The target is a DUF2057 domain-containing protein from Pseudomonadota.

Target sequence: MLIQQEAQVRLLSISRWVIQCCIAAVVAGAAATGHAGTDPSGQVLVFDIVGGQRPRSADGPLLVLSATGQISVRPPRPGDARITVQLSPAESAALLDAVVTQYGAFDIDGAAIDDALSRAGDGRLRIADASTTSLTLTLDDRHHAVSVTALPQQARRHPEIVPLQRFFRLAGYLQARAAALTAHPHTSAAPD

Starting nanobody, numbered sequentially along the chain: QVQLVESGGGLVQPGGRLRLSCAASGFPFKYFAMQWYRQSPGTERELVAAIRALDGRTDYGDSVKGRFTISRDNAKTTVYLEMNSLKPEDTATYYCSAKAGTVQYWGRGTQVTVSS

Structure prediction before any mutation:
Amino acid sequence: MLIQQEAQVRLLSISRWVIQCCIAAVVAGAAATGHAGTDPSGQVLVFDIVGGQRPRSADGPLLVLSATGQISVRPPRPGDARITVQLSPAESAALLDAVVTQYGAFDIDGAAIDDALSRAGDGRLRIADASTTSLTLTLDDRHHAVSVTALPQQARRHPEIVPLQRFFRLAGYLQARAAALTAHPHTSAAPD
Amino acid sequence: QVQLVESGGGLVQPGGRLRLSCAASGFPFKYFAMQWYRQSPGTERELVAAIRALDGRTDYGDSVKGRFTISRDNAKTTVYLEMNSLKPEDTATYYCSAKAGTVQYWGRGTQVTVSS
């Protein structure tokens, strides 16, 4: 119940914590009260890499897959339109087969990765211009999210952390899929 | 586009049985949880049964536990509801549903009437 958080607002007057609680409650309330049947699209897979030496990209996530098979990817040049392709149900299933079955995305526990990095003495790793790699799956009446900062550097340093290695390989797979779509956005429709 | 088409409804006597089917298309069915809901006139739509794709876990409304069975066939992209020991209070329009995140898709429904 959020009543405890509102009581804390009274004790702390105006604080960053109040704003964060209100934003979280609004998002949670909108998700809880929204009827999915009136939204023709739903995002089932969101993959992103943000940060580092560049400002946050205004071009949206690196790769997004919807429930109806629309896939969109970040353009190779900042400011270009996102590249959007309609996948068949079979093509969508193949992408999800890789993500969910081959790479076991629902079994990649971000908290376990964080704990393992802390035990290895790298909980306070400072890498200049590090990016953050994230994956969100909203599928099969489940919601799962994983986020790792400096994923390539951490994966190189810690071959013993199995879920970190799995996430690194999954991220590589999704980056390759996005790159392929930017190179050949219409390959599925016309024979040449 | 997502389509859910229910069939198998009809008129049946108390104690009878029916099997509902829901043919699904337009989405990667084997990765979506599927549900059956029902609604009688003047009432809110209520969950009857649900089945997850990945682990096959099922859930049932209290009033149908032990009498109804939900199942799925990924090769046929079809979800079923086997209804046994039917009672007059099971009379309702039954709806097939698929859920992806905050988006929920619905069929048109099929009528089940349990009457002497």

All structures and binding effects described here were predicted by computation, and none was measured in a laboratory.

## Step 1: R52G

R52G, in CDR2, was predicted to be deleterious. The binder's Arg52 had rested against target Asp140, though near the like charge of target Arg142. Glycine only grazed Asp140, and in the shifted pose binder Ala33 lost its backbone hydrogen bond to that residue. Losing the side chain apparently cost more than any relief from repulsion. The starting design remained the template.

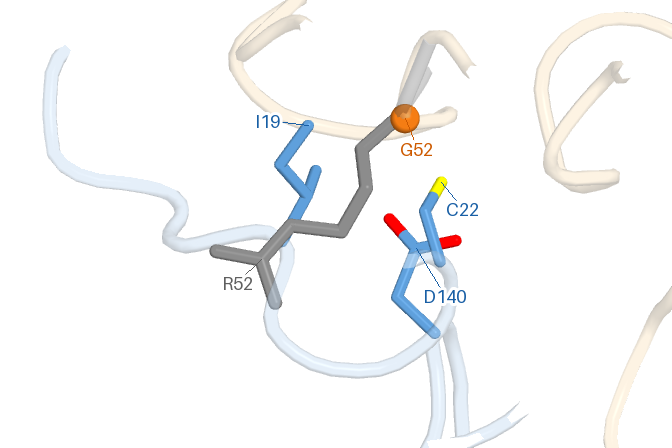
R52G near target Asp140, with the old side chain gray, the new one orange and target residues blue. Here and below, any dashes link polar atoms that lie close in one sampled model; only those that persist from model to model count as bonds in the text.

## Step 2: L54Q

With L54Q, also in CDR2, the modelled interface deteriorated. The binder's Leu54 had lain against target Val100, Phe106 and Asp140. Glutamine kept the backbone hydrogen bond to Asp140 but none of the packing, suggesting that a polar amide suited this largely hydrophobic patch poorly. Leucine stayed.

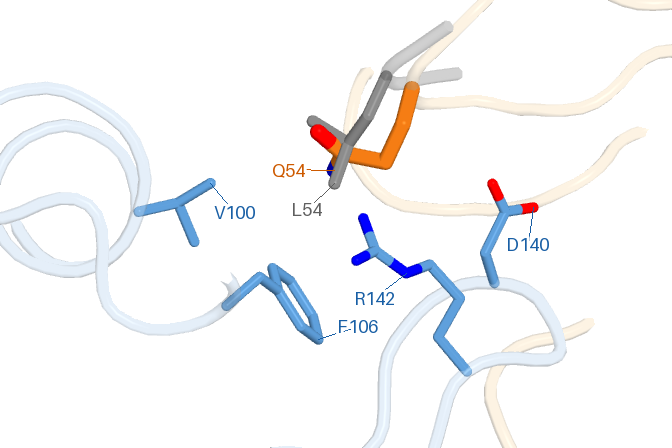
L54Q with target Val100, Phe106, Asp140 and Arg142.

## Step 3: A33E

A33E, in CDR1, was predicted to improve binding and entered the template. The local contacts did not explain this: alanine's packing and backbone hydrogen bond with target Asp140 gave way to a carboxylate near the like charges of Asp140 and Asp141. The benefit may have come from the shifted pose, in which binder Tyr31 reached target Ala93, binder Leu54 met target Leu139, and binder Arg52 hydrogen-bonded to the Asp140 backbone.

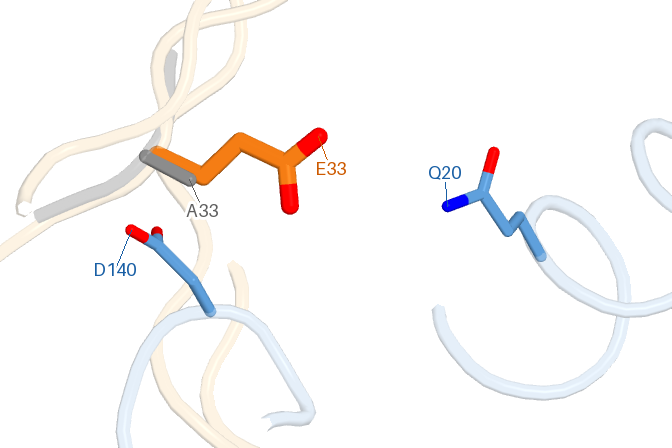
A33E beside target Gln20 and Asp140.

## Step 4: A100L

The CDR3 change A100L was predicted to be beneficial. Alanine had hardly reached target Ala67, whereas leucine nestled against Val44, Ala67 and Leu139. Filling this nonpolar space probably outweighed the loss of a salt bridge between binder Lys99 and target Asp141. Leu100 was carried forward.

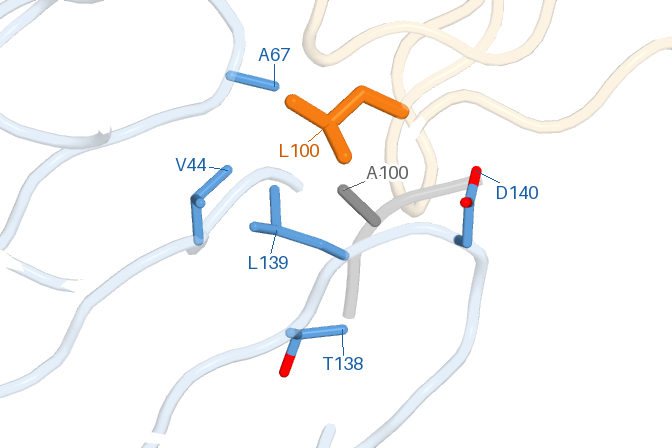
A100L among target Val44, Ala67 and Leu139.

## Step 5: F32L and L54I

Together, F32L in CDR1 and L54I in CDR2 were predicted to impair binding severely. The binder's Phe32 had leaned on target Ala67, but leucine found no stable partner. Ile54 still met target Phe106 and Leu139 and kept the backbone hydrogen bond to Asp140, but no longer packed against it. Binder Tyr31, Leu100 and Val103 each lost a contact too. This step alone could not apportion the damage, and neither change was kept.

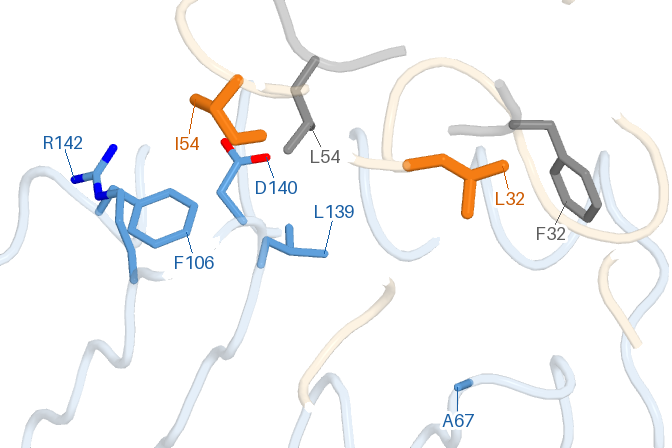
F32L and L54I with target Ala67, Phe106, Leu139 and Asp140.

## Step 6: L100I

L100I made the modelled interface deteriorate, so leucine was retained. Of the three target residues that the binder's Leu100 had touched, isoleucine held Ala67 and lost Val44 and Leu139. Binder Phe32 picked up those two, but binder Val103 came away from target Ala67 and Thr68. Shape seemed to matter as well as hydrophobicity, with leucine branching farther from the backbone and fitting better.

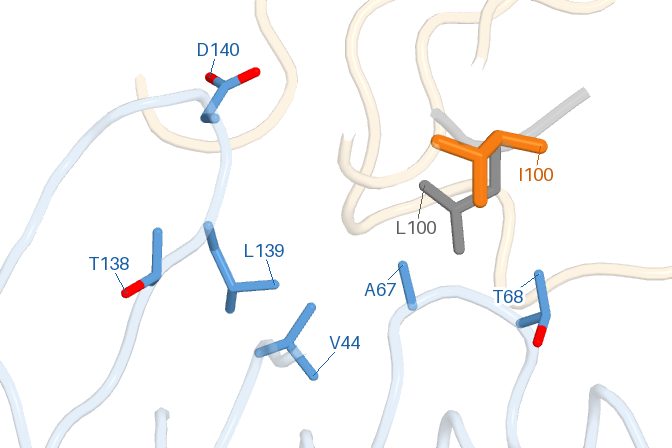
L100I with target Val44, Ala67 and Leu139.

## Step 7: F32L

On its own, F32L was predicted to be deleterious and was discarded. The contact with target Ala67 vanished again, as did those of binder Tyr31 with target Ala93, binder Leu100 with target Leu139, and binder Val103 with target Thr68. The ring may therefore have helped to seat both CDR1 and CDR3. The penalty was smaller than in step 5, implying that L54I had added to it there.

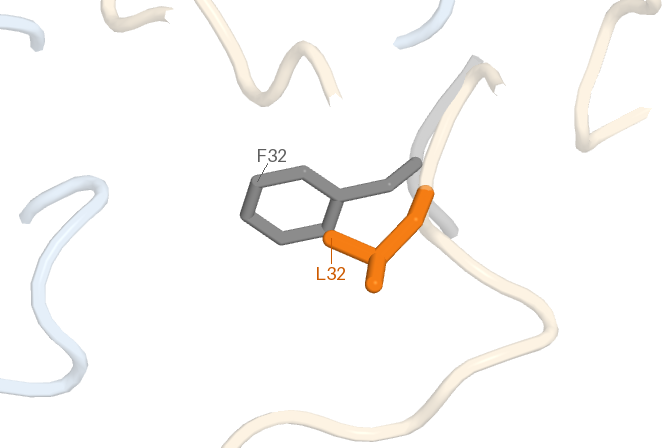
F32L, with no target residue close enough to be drawn.

## Step 8: P28R

P28R, in CDR1, was predicted to be strongly deleterious. Proline had sat against Ser92 and Ala93 on a target helix. Arginine touched Pro89 and Ser92 and hydrogen-bonded to the target backbone at Ser66 and Ala67, while binder Phe32 lost its hold on Ala67. The new bonds may not have made up for proline's compact fit and its restraint on the loop. Pro28 stayed.

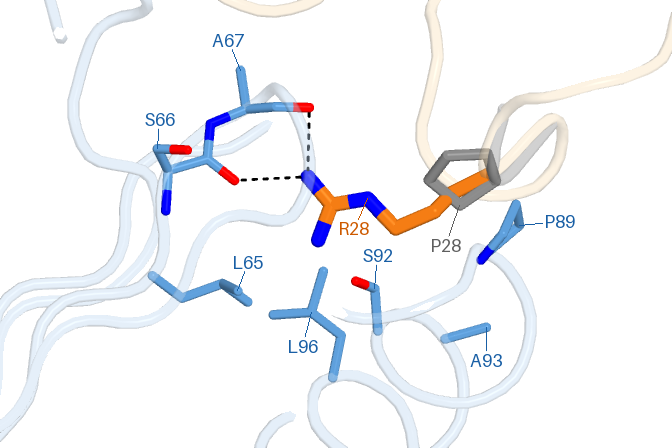
P28R with target Ser66, Ala67, Pro89, Ser92 and Ala93.

## Step 9: A53P

After A53P in CDR2, the modelled interface deteriorated sharply. The binder's Ala53 had made a backbone hydrogen bond to target Asp140. Proline, which has no amide hydrogen to donate, merely pressed against it, and neighbouring Leu54 lost its own bond as well. A new salt bridge from binder Arg52 to Asp140 did not compensate, suggesting that the backbone bonds were the more valuable grip. The template was unchanged.

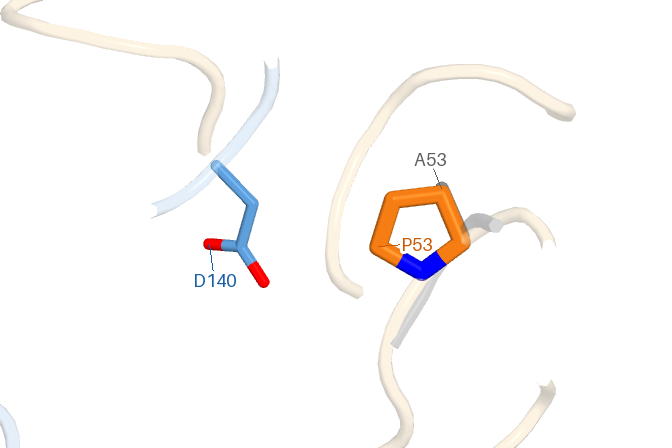
A53P next to target Asp140.

## Step 10: K99H

K99H, in CDR3, was predicted to be neutral. Lysine had only brushed target Asp141, and histidine made similarly glancing contact with Asp141 and Gln20. The position appeared to contribute little in this pose, and the template kept its lysine.

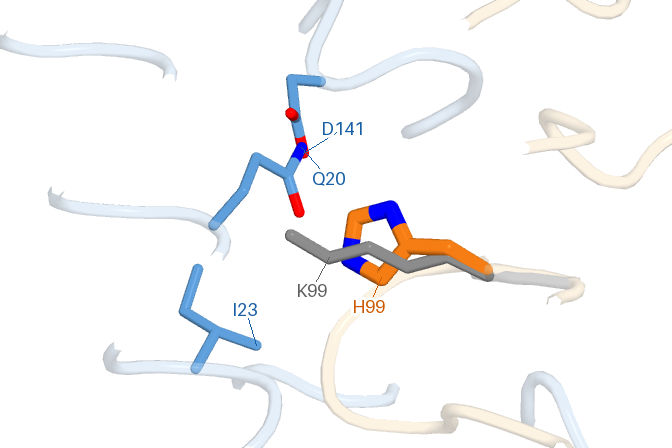
K99H near target Gln20, Ile23 and Asp141.

## Step 11: F32D and V103T

Combining F32D with the CDR3 change V103T was predicted to impair binding greatly. Asp32 gave up target Ala67 and barely reached Asp140, while Thr103 lost valine's contacts with target Ala67 and Thr68. Binder Leu100 also slipped off target Val44 and Leu139. Both changes put polar groups where nonpolar ones had packed, so either could have been responsible, and both were dropped.

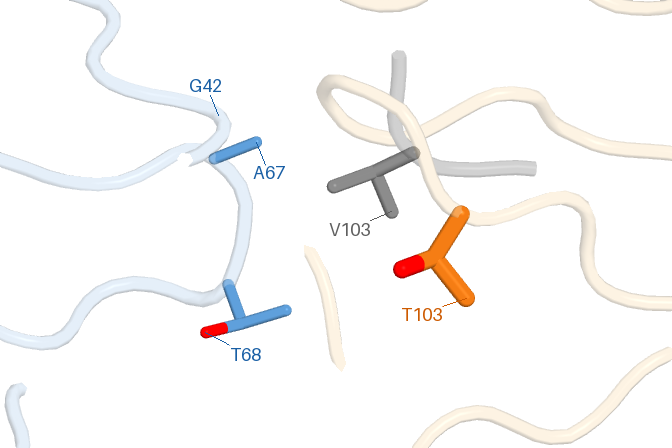
V103T with target Gly42, Ala67 and Thr68.

## Step 12: Y31E and R52K

Y31E in CDR1, paired with R52K, was predicted to be highly deleterious, and the complex could not be modelled with confidence. In the template, Tyr31 had lain across target Ala93, Leu96, Asp97 and Leu139 and hydrogen-bonded to both the side chain and backbone of Asp97. Arg52 had gripped target Asp140. Swapping a ring for a negative charge beside Asp97 was a plausible cause, but the lysine could not be cleared. Neither was adopted.

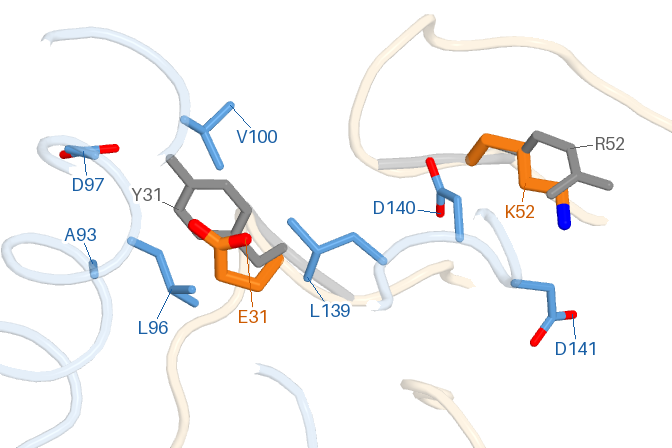
Y31E and R52K, laid onto the earlier pose, with target Leu96, Asp97, Leu139 and Asp140.

## Step 13: Y31N and V103T

With Y31N and V103T, the modelled interface deteriorated markedly and the nanobody took a different pose. Asparagine still touched target Ala93 and Leu96 but lost Leu139 and every interaction with Asp97. Threonine contacted target Ala67 without Thr68. The result was consistent with Tyr31 acting as an anchor, although the two effects could not be separated. The template stood.

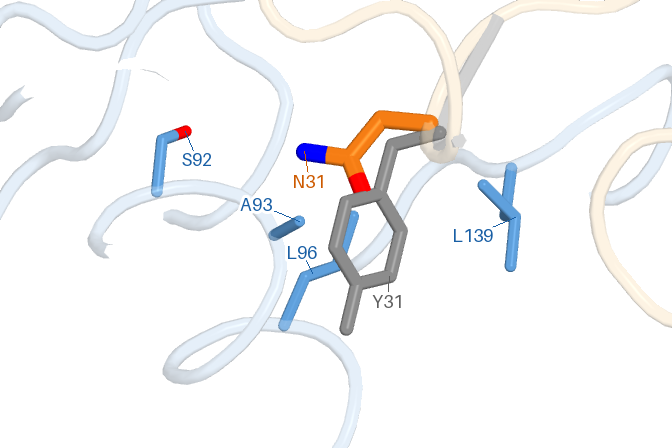
Y31N with target Ser92, Ala93, Leu96 and Leu139.

## Step 14: P28V

P28V was predicted to impair binding substantially and was rejected. Valine kept proline's contacts with target Ser92 and Ala93 and added Pro89, so local packing did not explain the loss. Binder Tyr31, however, lost target Ala93 and its hydrogen bond to the Asp97 backbone. With arginine also faring badly, proline's likely role was to hold CDR1 in shape.

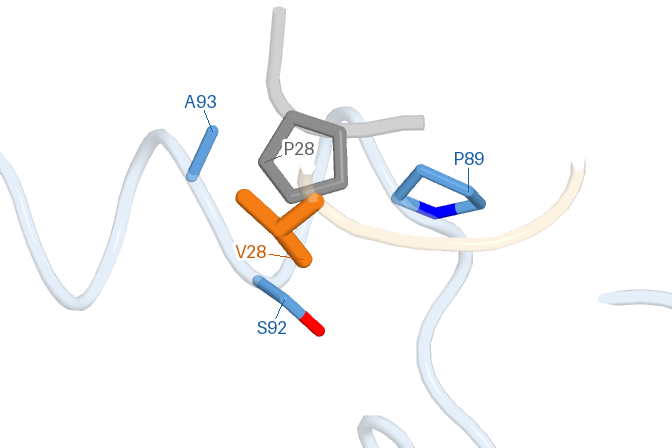
P28V against target Pro89, Ser92 and Ala93.

## Step 15: R52F and G101V

When R52F was combined with G101V in CDR3, the modelled interface improved, and both joined the template. Phe52 gave up arginine's hydrogen bond to the target Asp140 backbone but spread across Arg16, Asp140 and Asp141. Where glycine had made no lasting contact, Val101 met target Gly42, Val44 and Thr138. Binder Arg57 also gained a salt bridge to target Asp141, while binder Phe32 left Ala67. Broader packing probably helped, but neither change was tested alone.

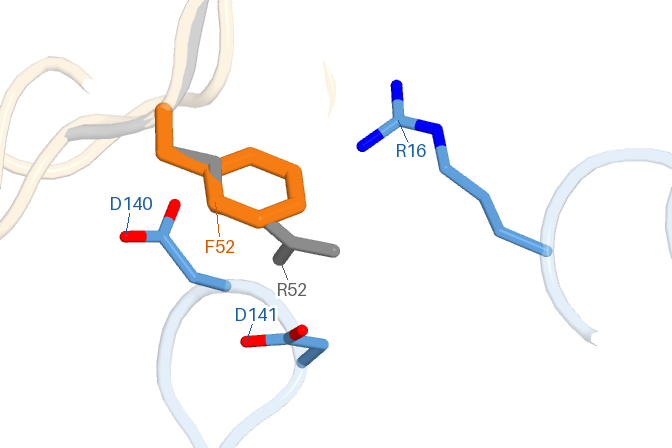
R52F with target Arg16, Asp140 and Asp141.

## Step 16: L54N and D55S

The CDR2 pair L54N and D55S was predicted to be severely deleterious and was not kept. Asn54 touched only target Arg142, losing Phe106, Leu139 and the backbone hydrogen bond to Asp140. Ser55 removed a negative charge near Asp140 but made no stable contact. Binder Phe52 and Arg57 both lost target Asp141. Given step 2, a polar residue at 54 was the likelier cause, though this remained unproven.

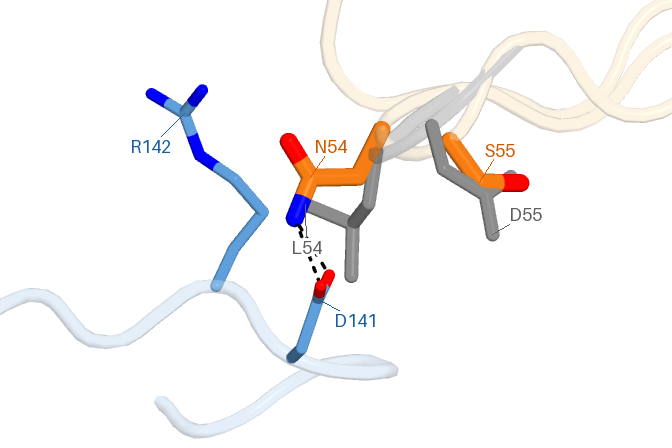
L54N and D55S near target Asp141 and Arg142.

## The final design

The best design came from step 15 and carried A33E, R52F, A100L and G101V. Its interface was modelled with confidence, and it was predicted to bind far better than the start.

Final sequence: QVQLVESGGGLVQPGGRLRLSCAASGFPFKYFEMQWYRQSPGTERELVAAIFALDGRTDYGDSVKGRFTISRDNAKTTVYLEMNSLKPEDTATYYCSAKLVTVQYWGRGTQVTVSS

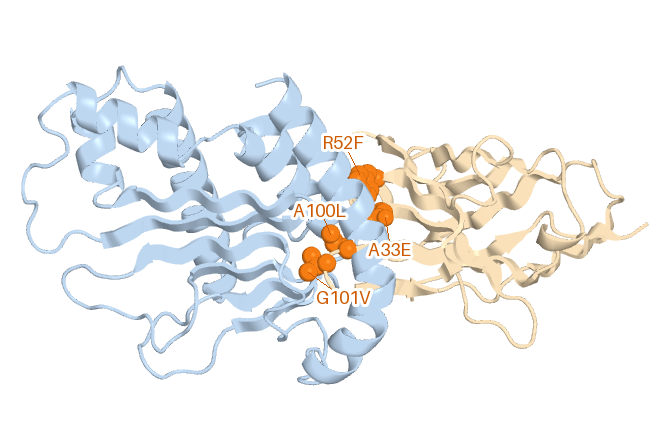
The final complex, with the target pale blue, the binder pale orange and the changed side chains as orange spheres.

## What the target wants

Against the target helix bearing Ser92, Ala93, Leu96 and Asp97, the predictions favored a rigid proline at binder position 28 and a tyrosine at 31 that both packed and hydrogen-bonded, with Lys30 pairing with Asp97. Phenylalanine was preferred at 32, although it had no steady target contact in the final model.

Around target Asp140, they favored free backbone amides at binder positions 53 and 54, leucine at 54 to cover target Phe106 and Leu139, and a large side chain at 52. In the final model, binder Glu33 and Asp59 formed salt bridges with target Arg16, and binder Arg57 with target Asp141.

Over target Val44, Ala67 and their neighbours, the favored CDR3 was nonpolar, with leucine at 100 and, on less direct evidence, valines at 101 and 103.

The predictions argued against replacing the binder's Pro28, Tyr31 or Phe32, and against glycine at 52, proline at 53, polar residues at 54 and isoleucine at 100.